Scientist: The target is an Acidobacteriota protein with a lysozyme inhibitor LprI-like N-terminal domain, and the site is a group of helices with an adjoining loop.

The target sequence is MKLAALFLILFATAAGSSLRQDTQKPDPCAKALSQADMNDCWGREYKAADATLNQVYRQLVSKLDDQEKAQLKEAESAWLKYRDANCEFVADQYKGGTMRPMAHAICLTDMTKNRTAELRIQIEERDR

The starting minibinder is MEFDLFDDEEERRERRRRFREEIKEAYEKVFEEFKKISKGMSKEEKLDLFIKMFDEAGKLFPGPEGKIMLYKYKQDFYEYLQKNQ

Predicted complex (target, then binder):
């Protein structure tokens, strides 16, 4: 009854946004409720995202000649420095508080997944 | 001066402030509706309802800052449930 009305309100506001269907993946930490559980869950999500980036990076490297490998290594080294600096900046909005580890891990996860997607595009282009 | 970092910095601060206000307003609306709709529900039912509403609200604010802010309000909700149950 009122649940249906609330869904319609949220859906109507979302209809005004350009939402992609593949951005509707479930929140992996939806059921983490305490700050400690949220910190732990997002820490694990970052470690998984970082491992996937490393896997995709190695896959791309396997398709490159020596000059391309050197170029990618330089780009990735610069990107890692940027990711780390950016997420320290983001997390410091919550410095001194128990939210800081979560904010840091969310930032790292988001940036790392976006970089992984960029590298996957490079793999796909070279497979064509 | 060759460039004016002052104007650029102030403009970026204002945009971030506006974005946080939008998230705050969205959370406040969702939370007020949640309190009305969930009256009489069990703690388990309230939790399930909130997670669903929170997930839908999150779709309006993609990106890390939006997610961080919504998770801040998720913690406030959990504290509310502990206090009122």
């Amino acid at each position: 009854m009122k649940l249906a009305a609330l869904f319609l309100i949220l859906f109507a506001t979302a209809a005004g946004s350009s939402l992609r269907q593949d951005t509707q993946k479930p929140d992996p930490c939806a059921k983490a409720l305490s700050q400690a559980d949220m910190n732990d869950c997002w820490g694990r999500e970052y470690k998984a995202a970082d491992a996937t980036l490393n896997q995709v990076y190695r896959q791309l490297v396997s398709k490159l000649d020596d000059q391309e490998k050197a170029q990618l290594k330089e780009a990735e080294s610069a990107w890692l420095k940027y990711r780390d600096a950016n997420c320290e900046f983001v997390a410091d909005q919550y410095k001194g508080g128990t939210m800081r580890p979560m904010a840091h891990a969310i930032c790292l996860t988001d940036m790392t997944k976006n970089r992984t997607a960029e590298l996957r595009i490079q793999i796909e282009e070279r497979d064509r | 001066m060759e460039f004016d970092l002052f104007d650029d910095e102030e403009e970026r601060r204002e945009r971030r402030r506006r974005f946080r206000e939008e998230i705050k307003e969205a959370y406040e609306k969702v939370f007020e509706e949640f309190k009305k709709i969930s009256k009489g529900m069990s703690k388990e039912e309230k939790l399930d309802l909130f997670i669903k509403m929170f997930d839908e609200a999150g779709k309006l604010f993609p990106g890390p800052e939006g997610k961080i802010m919504l998770y801040k309000y998720k913690q406030d909700f959990y504290e509310y449930l502990q206090k009122n149950q």

How do they meet?

Colleague: Mostly through binder helix 3, which lies against the target's helices and its loop around D27 to S34. Every structure and binding effect here is predicted, and none is measured.

Scientist: The first candidate changes the binder with R20->H, L47->Y, K74->F and Q75->A. On the target, R20 hydrogen-bonds to Q93, L47 touches L33, K74 bonds to the backbone of C29, A30 and A32, and Q75 meets Q35 and M38.

Colleague: It comes out behind the start in the prediction, with no reliable placement. Phenylalanine cannot replace lysine's hydrogen bonds, which may contribute.

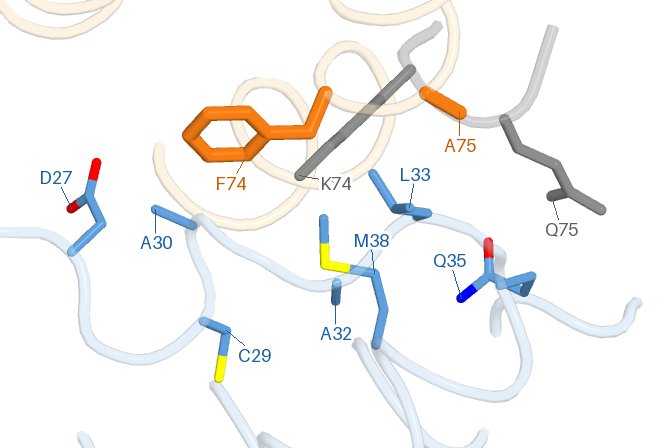
Binder changes K74->F and Q75->A near target C29, A32 and M38, with old side chains gray, new ones orange and target residues blue. Only one of the repeated predictions is pictured each time, with dashes for its possible hydrogen bonds; the description keeps to bonds found in a majority of the models.

Scientist: What about F50->I? Binder F50 has no consistent target contact.

Colleague: By the model, it is far more likely to bind, and becomes the running best. I50 only grazes target L33, but the binder shifts: V30 and L70 reach target F7, K74 gains L33, and R20 loses Q93. Perhaps the smaller side chain lets the helices settle differently.

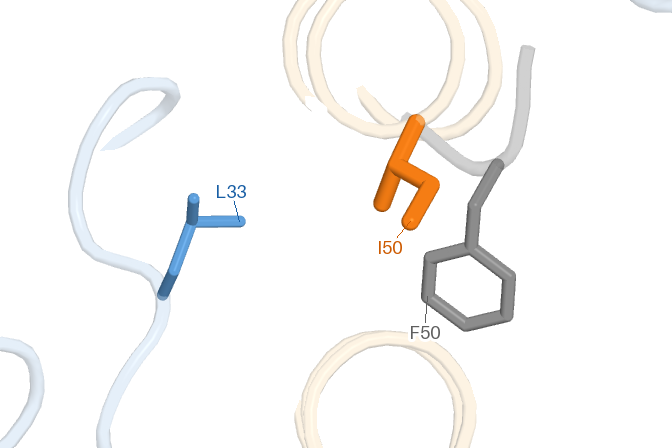
Binder change F50->I beside target L33.

Scientist: Next come F19->L, K29->E, D48->E and L60->H. Only L60 touches the target, at L8.

Colleague: The prediction is about level, so they are not kept. H60 meets target L10, and E29 brushes A4 and L8. These positions seem peripheral.

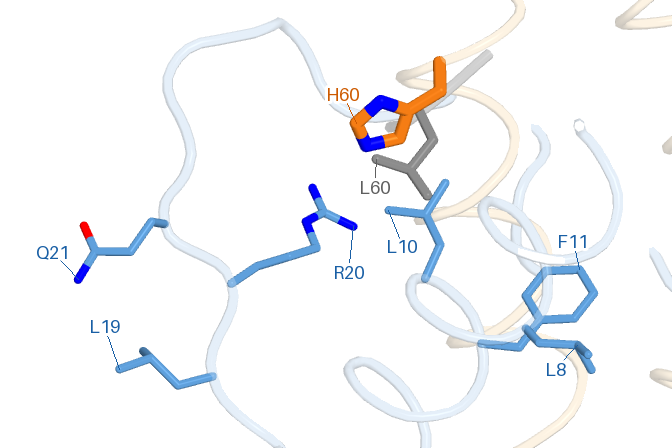
Binder change L60->H with target L8, L10 and F11.

Scientist: And V30->W, I68->W, L70->V and Q75->Y? V30 and L70 touch target F7, I68 sits against Y94, A103 and I106, and Q75 meets Q35 and M38.

Colleague: That falls far behind in the prediction, without a dependable pose. Three larger aromatic side chains could crowd the interface, though none is individually implicated.

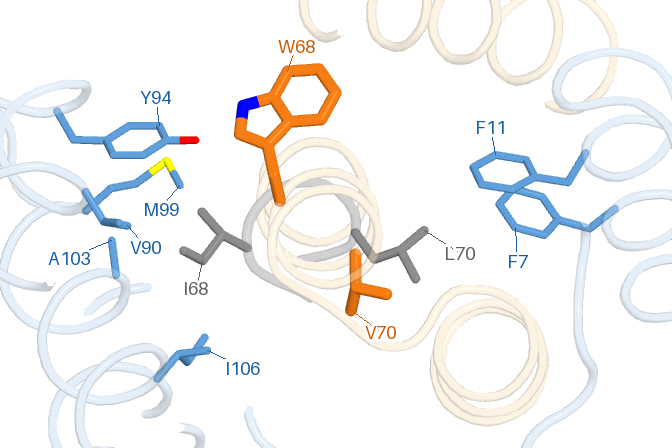
Binder changes I68->W and L70->V with target F7, Y94 and I106.

Scientist: What does I68->F do alone, where isoleucine meets target Y94, A103 and I106?

Colleague: The model makes binding far less likely and cannot place the binder convincingly. Both residues are hydrophobic, so shape probably matters: this patch seems to fit a branched side chain better than a broad ring.

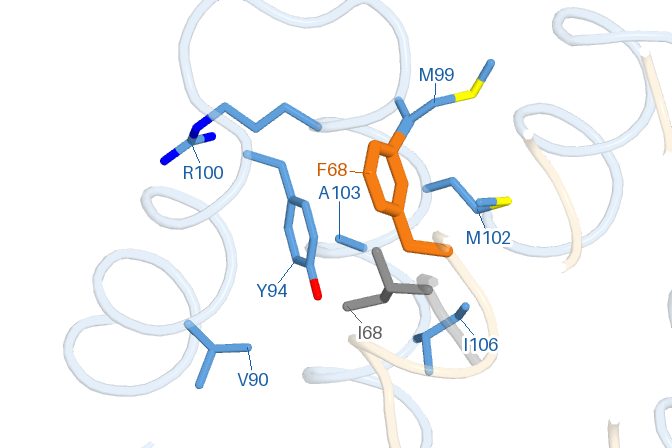
Binder change I68->F among target Y94, A103 and I106.

Scientist: And L60->H alone, where leucine touches target L8?

Colleague: It roughly ties in the prediction, and leucine stays. Histidine also touches L8, apparently serving equally well.

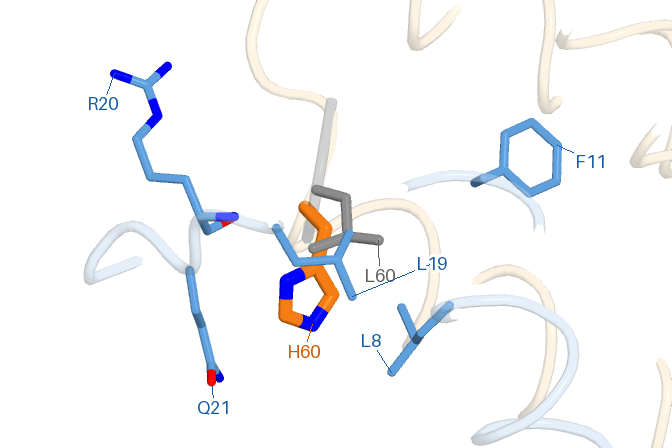
Binder change L60->H near target L8 and F11.

Scientist: Consider I37->L, L47->I, L49->M and Y71->F. I37 touches target L3, L49 grazes it, and L47 meets L33. Y71 hydrogen-bonds to D27 and the C29 backbone while contacting M38, W42 and M102.

Colleague: This candidate lands far behind in the prediction, with its placement uncertain. Removing tyrosine's hydroxyl removes its side-chain hydrogen bonding, a plausible cost, but the other changes may matter too.

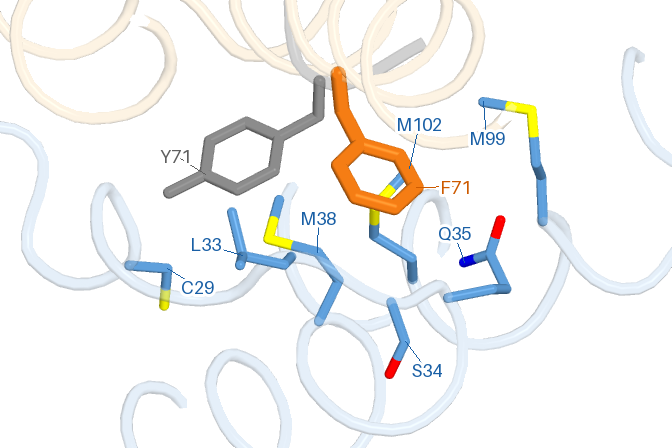
Binder change Y71->F near target C29, M38 and M102.

Scientist: How about E22->D, E33->A, L60->W and K74->A? E22 lacks a stable contact, E33 skims target L3 and L6, L60 touches L8, and K74 bonds to the A30 and A32 backbone.

Colleague: Binding is much less likely, by the model, and no trustworthy pose emerges. Losing the lysine that holds the loop is again a suspect, as is tryptophan's bulk.

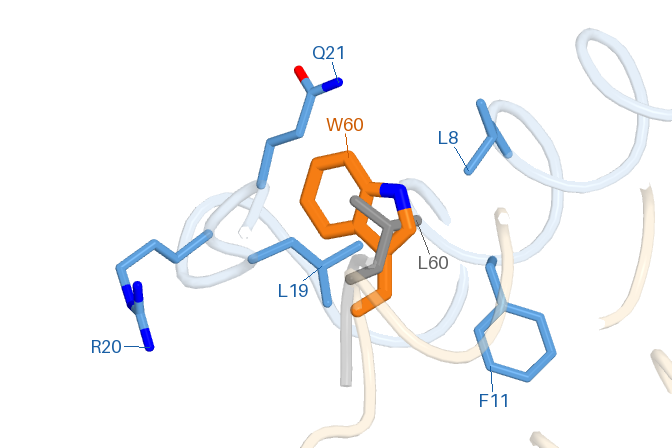
Binder change L60->W near target L8 and F11.

Scientist: Now A26->V, K52->E, G58->M and P64->T. A26 touches target L10 and P64 touches D110, while K52 and G58 have no regular partners.

Colleague: They come out ahead in the prediction and join the running best. V26 reaches target F11 and A14, E52 meets A4, and M58 meets D27. T64 contacts I106 and C107 and hydrogen-bonds to D110, which proline cannot do. Binder K67 gains a salt bridge to D110, and D55 and Q75 gain bonds to the target backbone, although L70 loses F7. Better pairing with D110 may help, but the credit is shared.

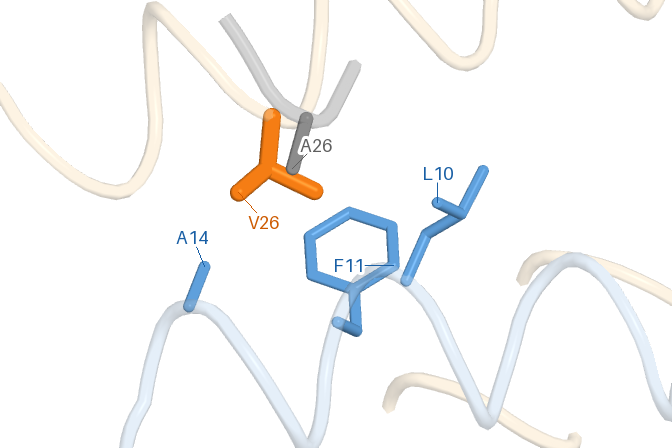
Binder change A26->V with target L10, F11 and A14.

Scientist: What of E22->M, M58->H, F61->Y and Y71->N? E22 has no partner, M58 touches target D27, F61 meets F11 and A15, and Y71 spans D27, C29, M38, W42 and M102.

Colleague: The model rates it less likely to bind. H58 keeps D27, Y61 only brushes A15, and N71 retains just M38 and M102. Binder K74 gains a salt bridge to D27, but asparagine seems too short to bridge loop and helices.

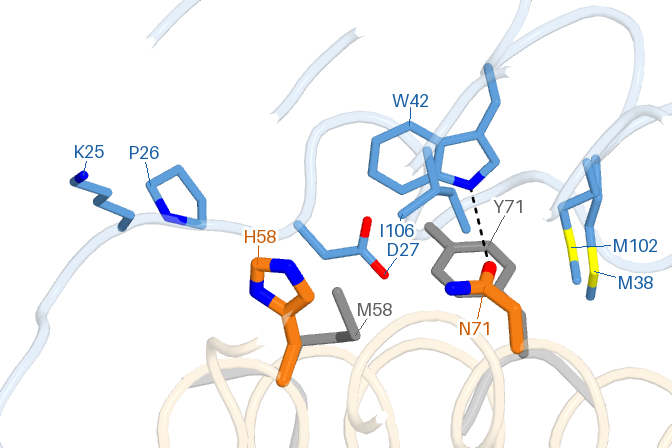
Binder changes Y71->N and M58->H with target D27, M38 and M102.

Scientist: Take K29->E, E33->Q, D55->S and Q75->G. K29 and E33 make no lasting contact. D55 bonds to target D27's backbone, close to its negative charge, and Q75 bonds to Q35's backbone and touches M38.

Colleague: This moves ahead in the prediction and becomes the running best. S55 hydrogen-bonds to D27 without the like charge, plausibly easing repulsion, though that change is not isolated. G75 only skims target L33 and M38, so glutamine appears dispensable. The pose shifts, and binder V26 and V30 lose their contacts with F11, A14 and F7.

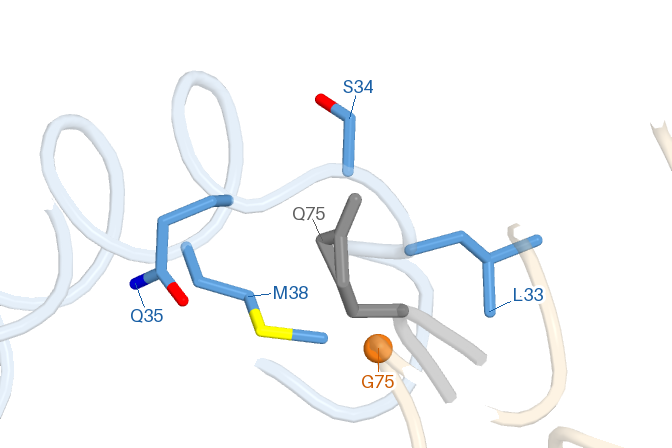
Binder change Q75->G near target L33, Q35 and M38.

Scientist: Then E29->L, E56->W, L60->S and Y71->M? E29 and L60 now lack partners, E56 touches target I9, and Y71 still links D27 and C29 with M38, W42 and M102.

Colleague: In the prediction it slips behind. L29 gains target F7 and W56 keeps I9, but M71 holds only M38 and M102. As with asparagine, the hydrogen bonds to the loop disappear, which probably costs more than the added packing provides.

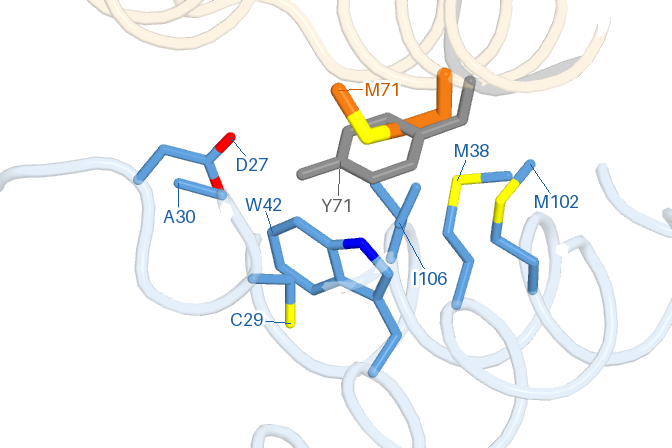
Binder change Y71->M with target D27, M38, W42 and M102.

Scientist: What happens with V26->H? Valine currently touches target L6.

Colleague: Predicted binding hardly changes, so valine stays. H26 just reaches target L10, while a shift brings binder V30 to F7, I37 to L3 and I51 to L33. These contacts may simply offset the lost one.

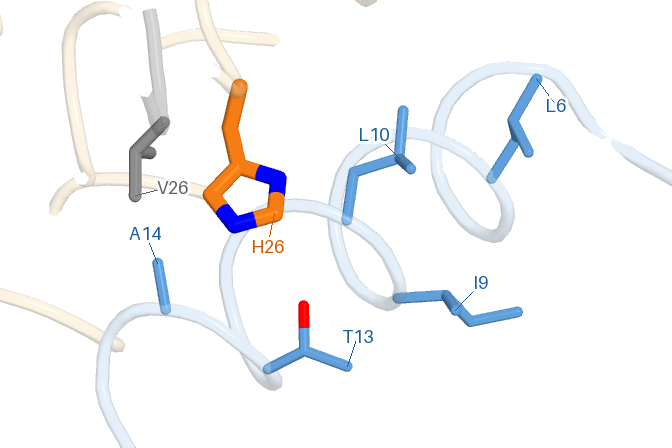
Binder change V26->H near target L6 and L10.

Scientist: And I51->M, T64->L, I68->Y and K74->L? I51 touches target A30 and K31, T64 bonds to D110, I68 meets Y94, A103 and I106, and K74 bonds to the loop backbone.

Colleague: It trails far behind in the prediction, lacking a credible pose. A ring at 68 could be enough, judging by phenylalanine, and the leucines also remove hydrogen-bonding groups.

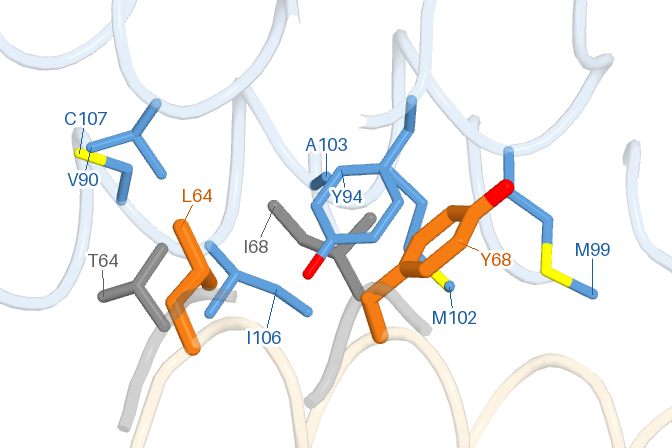
Binder changes I68->Y and T64->L with target Y94, I106 and C107.

Scientist: How do R17->K, I37->E, L47->K and E52->K fare? R17 and I37 have no consistent contact, L47 touches target L33, and E52 grazes T13.

Colleague: The model finds them about even, and they are left out. K47 still touches L33, presumably through its hydrocarbon stem. E37 meets target F11 and K52 bonds to A14's backbone, while binder R20 loses Q93 as the pose shifts.

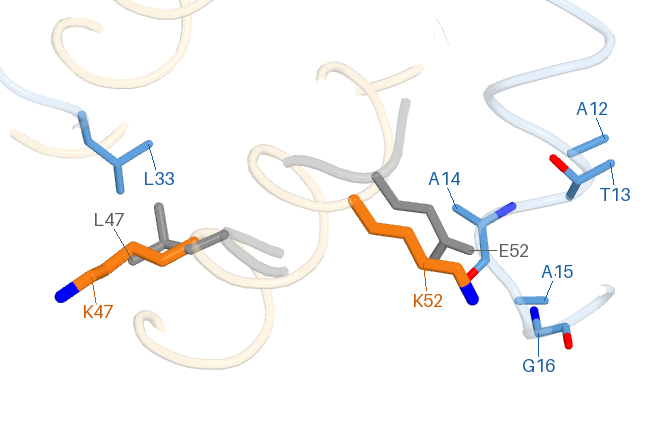
Binder changes E52->K and L47->K with target T13, A14 and L33.

Scientist: What about R12->N, F19->L, L47->K and E79->D? Only L47 has a target partner, L33.

Colleague: Binding is about as likely, by the model, so the running best stands. K47 keeps L33, and a shift brings binder I51 against it too. The other three remain without contacts, which may explain the indifference.

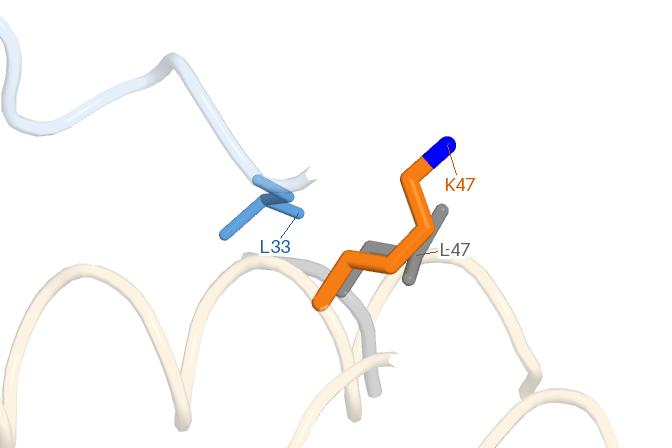
Binder change L47->K beside target L33.

Scientist: Which design is best overall?

Colleague: The one carrying A26->V, K29->E, E33->Q, F50->I, K52->E, D55->S, G58->M, P64->T and Q75->G. It is far ahead of the start in the prediction, with a confidently modelled interface.

Its sequence is MEFDLFDDEEERRERRRRFREEIKEVYEEVFEQFKKISKGMSKEEKLDLIIEMFSEAMKLFPGTEGKIMLYKYKGDFYEYLQKNQ

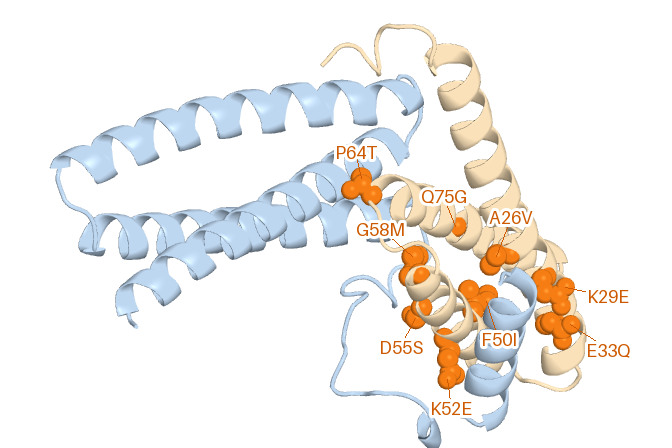
The final complex, with the target pale blue, the binder pale orange and side chains differing from the start as orange spheres.

Scientist: So what does this target want from a binder?

Colleague: The predictions favor an interface centered on binder helix 3. It has isoleucine at 68 against target Y94, A103 and I106, tyrosine at 71 linking D27 and C29 to M38, W42 and M102, and lysine at 74 bonding to the loop backbone. They also favor threonine at 64 and lysine at 67 beside target D110, neutral serine at 55 beside D27, and isoleucine over phenylalanine at 50. Binder positions 26, 47 and 60 tolerate some polar replacements.

Only the preferences at 50 and 68 rest on single changes, and the others are inferred from groups of changes and their contacts. Avoid aromatic rings at 68, losing the hydrogen-bonding side chains at 71 and 74, and probably a negative charge beside target D27.